An arginine, set in a loop between glycines, a proline and a tyrosine, marked the binding site on this bacterial cytochrome c domain-containing protein. An 80-residue minibinder met that loop and its surroundings with its first and third helices.

Target sequence: MSGIQWPRVKQILDGAMERWKTEHGRDAKMRGAHEGRISWNTKEDLATSSPYDKVLIDPDKVGNGRSAETNLIRILRGPIGGYRRMPSGGPYLTREEIEEIATWIDAGMPD

Starting binder: QKRYKTLKELFEAEWDASEEIYEAESEEEYEDAYSKYENIVKQVKEYKEKHGDESENTQQSLLVYKNLKKEYEKFKARNQ

Co-folded model of the target and the binder:
């Protein structure tokens, strides 16, 4: 019953951006054009993120063990077609961090 | 055509240029973005050949290029 909740997921994503900023000496450029640009100030921001019209977390893949099919989990694990693995150039999330996010999606993205 | 002096600069320019392709709002912007991007990838290939670089960044650059080139070729074929 241990549940990964939104504050932990936000912490993981924020931490990845801080590591990236430290490695590259600048803020990361968020993927997307205008509306749909990736963001995660809130759970709803992440849940509705659709960079380049590709939804990160397909609602049909939430709460049913299909988190690995989401674009979010896929792009955290490797490139997809013409899109580089997130975040570009690394450092990447650890296997454990990615699994925590996947577990959260499979649990229905609890607050 | 800009030449990049370090591999770090080269990859960062590549990442930014590839995003410009996706953000293009006109065919002119798309053509310009792809041209810039292709020049940068050419330099990545030159670096790999000269120094034997098999890093993850180089491998990703070439994989992503293969896919973006396919999309560009479809665009060119559609506009002929």

Every structure and binding effect described here was predicted by computation, not measured. Each trial introduced mutations into the parent, the best binder up to that point.

## Trial 1: Positions 14 and 60

Glu14→Asn removed a salt bridge to target Arg84, while Gln60→Phe replaced a residue that lay against target Pro79 and hydrogen-bonded to Tyr92 and the Arg85 backbone. The predicted loss in binding was large. No reliable complex emerged, and either mutation could have been responsible.

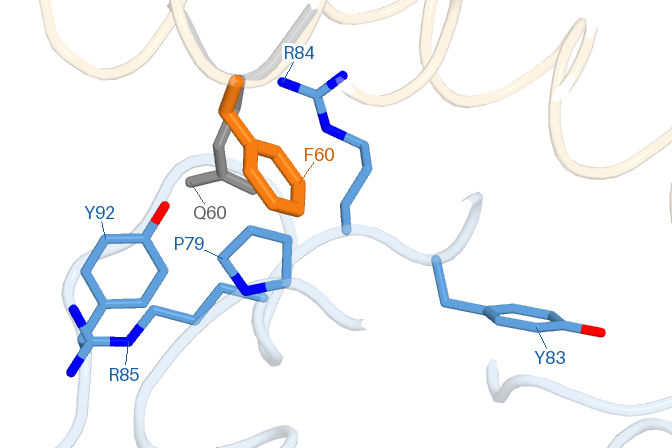
Gln60→Phe overlaid on the parent's pose near Pro79, Arg85 and Tyr92, with the old side chain gray, the new orange and target residues blue. Each close-up shows one of several predicted models, with close polar atoms joined by dashes; the text follows the consensus of the predictions, so the two can differ.

## Trial 2: Positions 15 and 61

Trp15→His shrank a ring that touched target Trp20, His24, Arg84, Ser88 and Gly89; Ser61→Glu altered a residue grazing Arg84. The variant was predicted to bind far more weakly. It could not be placed confidently, leaving the cause unresolved.

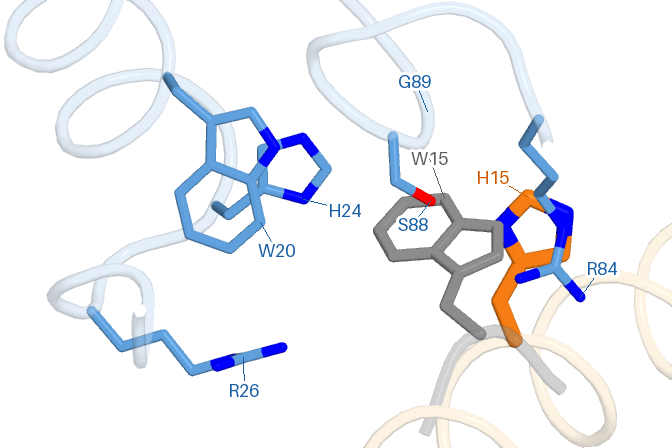
Trp15→His among target Trp20, His24, Arg84 and Ser88.

## Trial 3: Positions 14 and 57

Glu14→Phe replaced the acidic partner of target Arg84, and Asn57→Asp added charge where the binder brushed target Gly89 and Tyr92. Together they were predicted to weaken binding greatly. No dependable pose remained; the missing salt bridge was one possible cause.

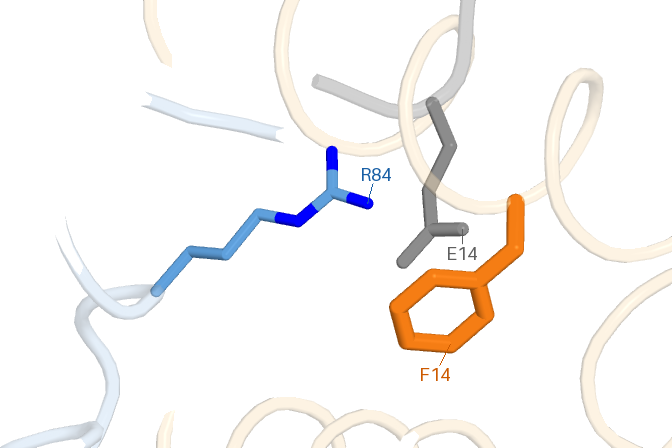
Glu14→Phe beside target Arg84.

## Trial 4: Positions 63 and 64

Leu63→Met and Val64→Thr changed third-helix neighbours, the first resting on target Pro79, the second on Gly82 and Arg84. A large predicted loss followed. Met63 still reached Pro79, but Thr64 left Gly82. Binder Glu12 gained a hydrogen bond to target His24, while binder Gln60 lost its hydrogen bonds and Glu56 its salt bridge to target Arg85. Altered packing may have unsettled the helix's polar contacts.

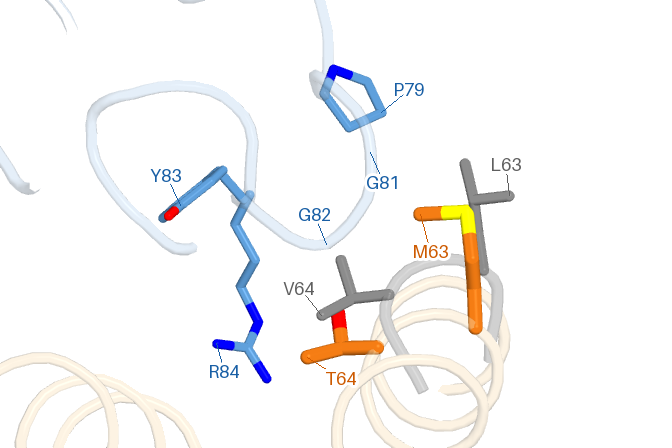
Val64→Thr and Leu63→Met against target Pro79, Gly82 and Arg84.

## Trial 5: Position 60

Gln60→Ala alone removed the amide bonded to target Tyr92 and the Arg85 backbone. This was predicted to weaken binding severely. No confident arrangement was found, suggesting that glutamine's reach and hydrogen bonding anchored the third helix.

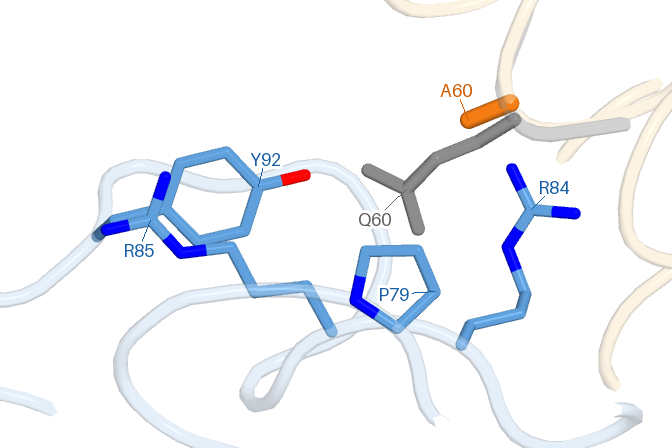
Gln60→Ala overlaid on the parent's pose near target Pro79, Arg85 and Tyr92.

## Trial 6: Positions 19 and 61

Glu19→Gly removed a salt bridge to target Arg31 and a hydrogen bond to Tyr52; Ser61→Pro changed the serine skirting target Arg84. The predicted loss was large, with no reliable pose. Glycine and proline can both destabilize helices, but their effects were not separated.

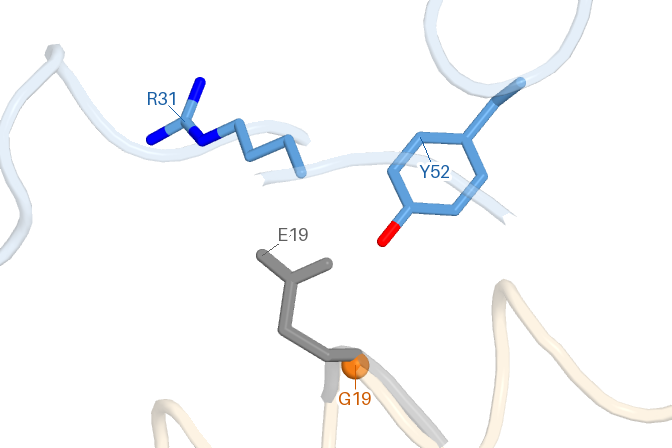
Glu19→Gly overlaid on the parent's pose beside target Arg31 and Tyr52.

## Trial 7: Position 64

Val64→Trp enlarged a side chain nestled against target Gly82 and Arg84. The design was predicted to bind much more weakly. It had no convincing placement, plausibly because an indole could not fit where the helix ran so close to the loop.

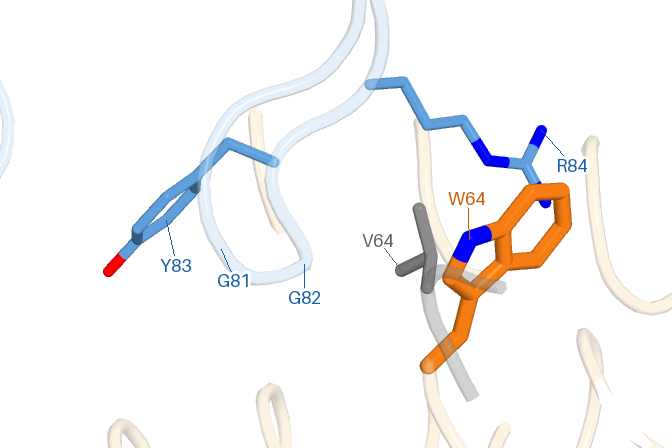
Val64→Trp against the target loop from Gly81 to Arg84.

## Trial 8: Position 19

Glu19→Gln neutralized the partner of target Arg31 and Tyr52. Predicted binding was essentially unchanged, and the parent was retained. Glutamine kept the Tyr52 hydrogen bond and lay against Arg31, so the charge appeared dispensable. Elsewhere, binder Lys8 and Glu12 engaged target Glu23 and His24, while binder Trp15 lost some packing.

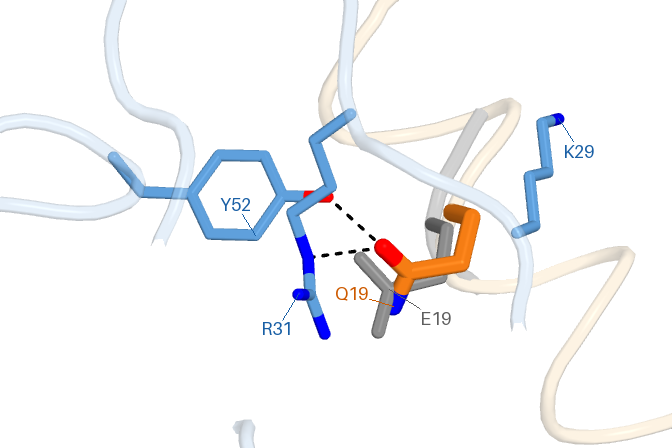
Glu19→Gln near target Lys29, Arg31 and Tyr52.

## Trial 9: Positions 23 and 56

Glu23→Ser shortened a binder residue in glancing contact with target Gly32, Ala33 and Tyr52. Glu56→Gln neutralized one that paired with target Arg85 and leaned on Tyr92. The result was a large predicted loss. Without a trustworthy pose, the broken salt bridge remained only a suspect.

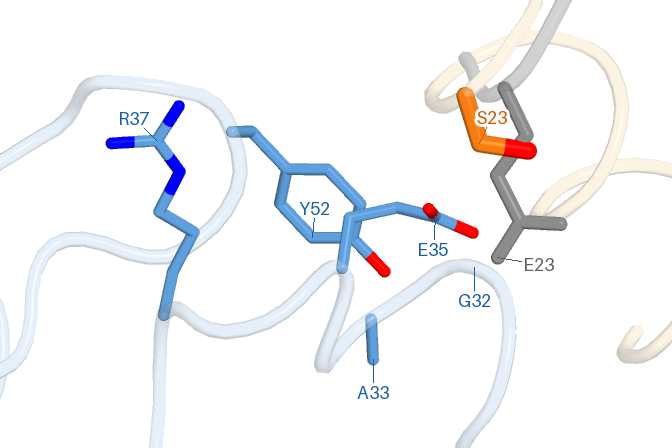
Binder Glu23→Ser near target Gly32, Ala33 and Tyr52.

## Trial 10: Position 23

Glu23→Gln changed the same lightly engaged binder residue on its own. It was predicted to weaken binding. The glutamine gained a hydrogen bond to target Tyr52, so the contacts did not explain the result; longer-range attraction to nearby target arginines may have favored the acid.

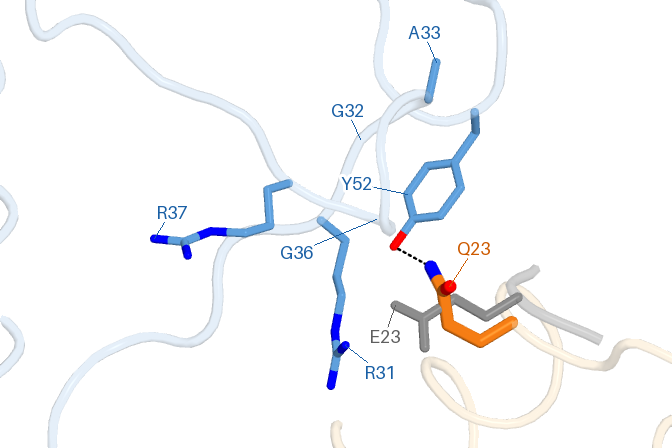
Binder Glu23→Gln near target Arg31, Arg37 and Tyr52.

## Trial 11: Positions 11 and 18

Phe11→Ile and Ser18→Ile replaced first-helix residues that had no persistent target contact. The variant was predicted to bind more tightly and became the parent.

Ile18 settled against target Arg84 as binder Trp15 withdrew from it, while Ile11 only grazed Arg84 and Gly89. Binder Lys8 and Glu12 also bonded to target Glu23 and His24. Nonpolar packing against the arginine's long side chain plausibly helped, although neither mutation was tested alone.

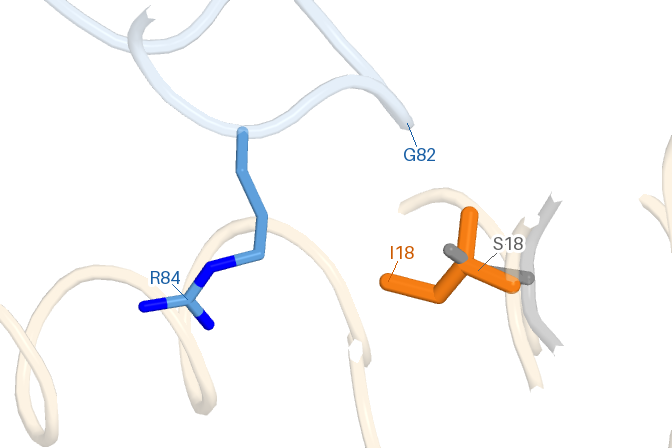
Ser18→Ile beside target Gly82 and Arg84.

## Trial 12: Position 19

Glu19→Pro removed an acid that, in this parent, paired with target Lys29. The mutation was predicted to strengthen binding and was carried forward.

Proline rested against target Arg31. Binder Glu23 gained packing and a hydrogen bond with target Tyr52, and binder Glu12 exchanged its bond to target His24 for a salt bridge with Arg26. Proline usually strains a helix, but here a local adjustment may have improved the fit.

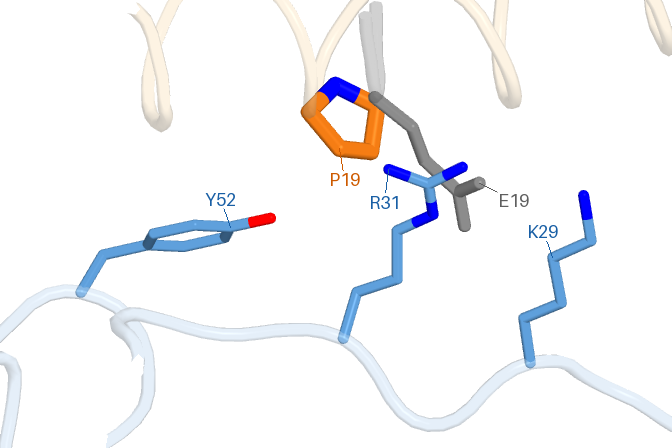
Glu19→Pro near target Lys29, Arg31 and Tyr52.

## Trial 13: Positions 22 and 60

Tyr22→Gln replaced a residue that lay against target Tyr52, Gly82 and Tyr83 and hydrogen-bonded to the Gly82 backbone. Gln60→Val removed the amide serving target Arg85 and Tyr92. The pair was predicted to weaken binding sharply, and no credible complex formed. Losing Gln60 might have sufficed, so the tyrosine's share was unknown.

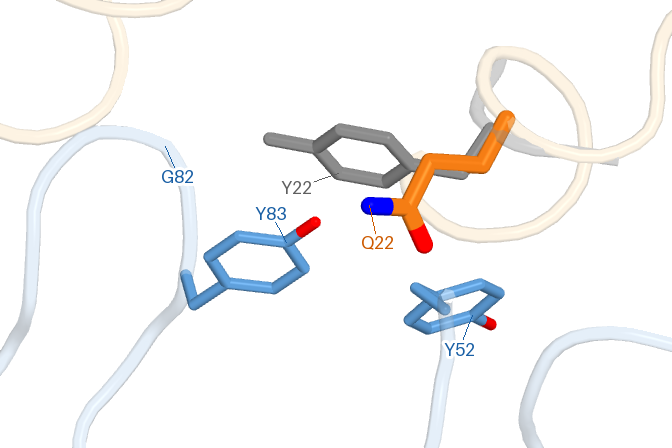
Tyr22→Gln overlaid on the parent's pose among target Tyr52, Gly82 and Tyr83.

## Trial 14: Positions 12 and 68

Glu12→Met removed a salt bridge to target Arg26, and Leu68→Val shortened a residue touching target Gly82. The predicted loss was large. Val68 kept its contact, whereas Met12 settled on target Trp20 and His24, which binder Trp15 left. Lost charge or competition for that surface may have contributed.

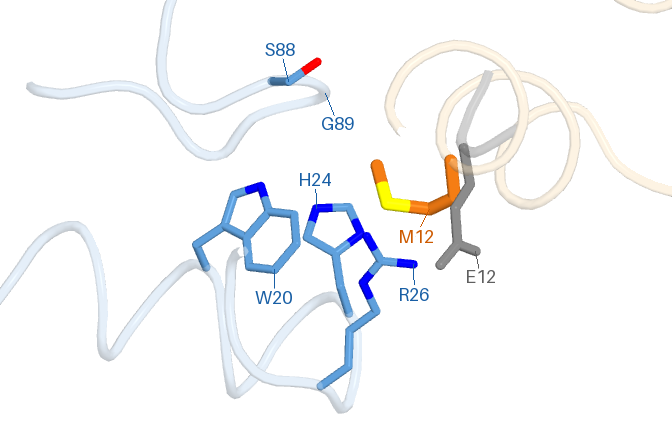
Glu12→Met near target Trp20, His24 and Arg26.

## Trial 15: Positions 12 and 60

Glu12→Ala removed the same bridge to target Arg26, while Gln60→Leu put hydrocarbon where an amide had bonded to target Arg85 and Tyr92. The variant was predicted to bind far more weakly. Like every other Gln60 replacement, it yielded no reliable pose, hinting that similar bulk was insufficient, though Ala12 could have shared the blame.

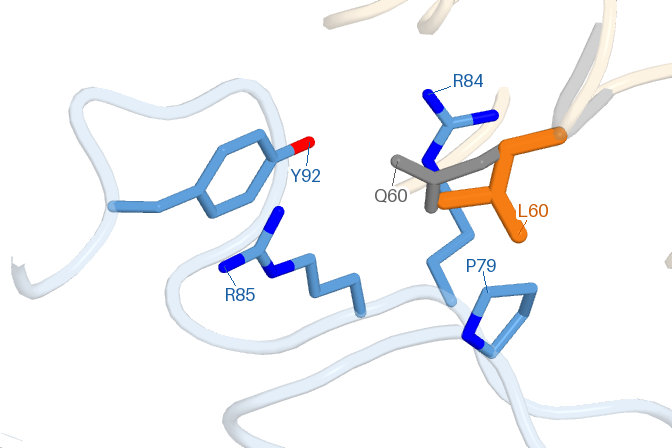
Gln60→Leu overlaid on the parent's pose near target Pro79, Arg85 and Tyr92.

## Trial 16: Positions 12 and 25

Glu12→Asn replaced an acid paired with target Arg26, and Glu25→Ile changed a loop residue without lasting target contacts. A large predicted loss resulted. Asn12 hydrogen-bonded to target His24, Ile25 stayed unengaged, and binder Trp15 left target Trp20, His24 and Gly89. The acid may have helped position the first helix, although an effect of the loop mutation could not be excluded.

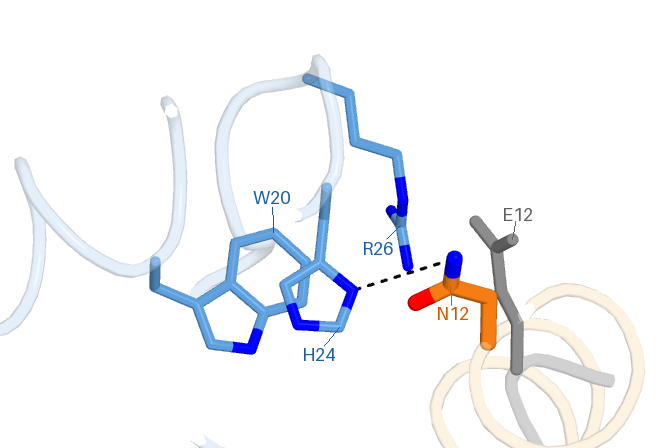
Glu12→Asn near target Trp20, His24 and Arg26.

## Trial 17: Positions 11 and 15

Ile11→Met changed a residue brushing target Arg84, and Trp15→Ile removed the ring spanning target Trp20, His24, Ser88 and Gly89. The pair brought a predicted gain and was kept.

Met11 remained peripheral, and Ile15 touched only Ser88. Binder Glu12 gained packing and a hydrogen bond with target His24, while binder Gln60 lost its packing against target Arg85. A smaller residue 15 may have let Glu12 approach, but the two mutations were not separated.

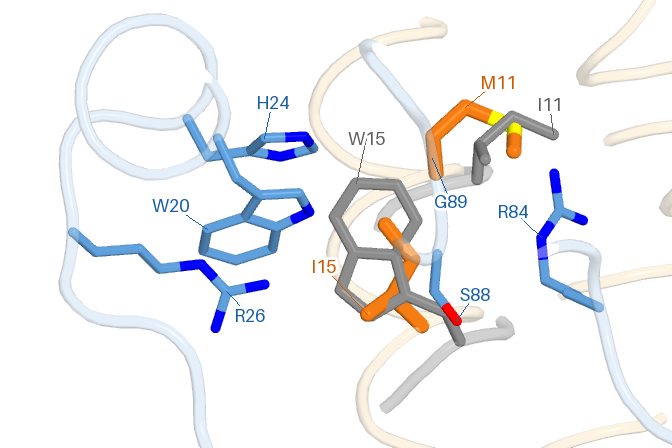
Trp15→Ile and Ile11→Met near target Trp20, His24, Arg84 and Ser88.

## The resulting design

The best design combined Phe11→Met, Trp15→Ile, Ser18→Ile and Glu19→Pro. It had a confidently modelled interface and was predicted to bind far more tightly than the starting binder.

Final binder: QKRYKTLKELMEAEIDAIPEIYEAESEEEYEDAYSKYENIVKQVKEYKEKHGDESENTQQSLLVYKNLKKEYEKFKARNQ

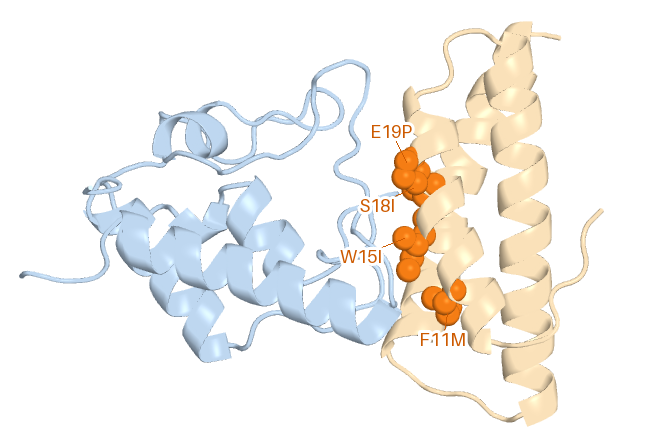
The final complex, with the target pale blue, the binder pale orange and side chains that differ from the start as orange spheres.

## What the predictions favored

The predictions favored binder acids facing the target's arginines: Glu12 and Asp16 at Arg26, Glu14 at Arg84, Glu23 at Arg31 and Glu56 at Arg85. Of these acids, only Glu23 was mutated alone, and Asp16 was never varied. The preferred first helix also carried aliphatic residues at 15 and 18, against target Ser88 and Arg84, proline at 19, where charge was unnecessary, and the aromatic Tyr22 against target Tyr52 and Tyr83.

On the third helix, the clearest preferences were Gln60, hydrogen-bonded to target Tyr92 and the Arg85 backbone, and a compact, nonpolar Val64 against target Gly82 and Arg84. Binder Asn57, Ser61 and Asn67 supplied further hydrogen bonds to that loop. The predictions argued against replacing Gln60, putting a bulky ring at 64 or neutralizing binder Glu23 and, less certainly, against removing the acids at 12, 14 and 56.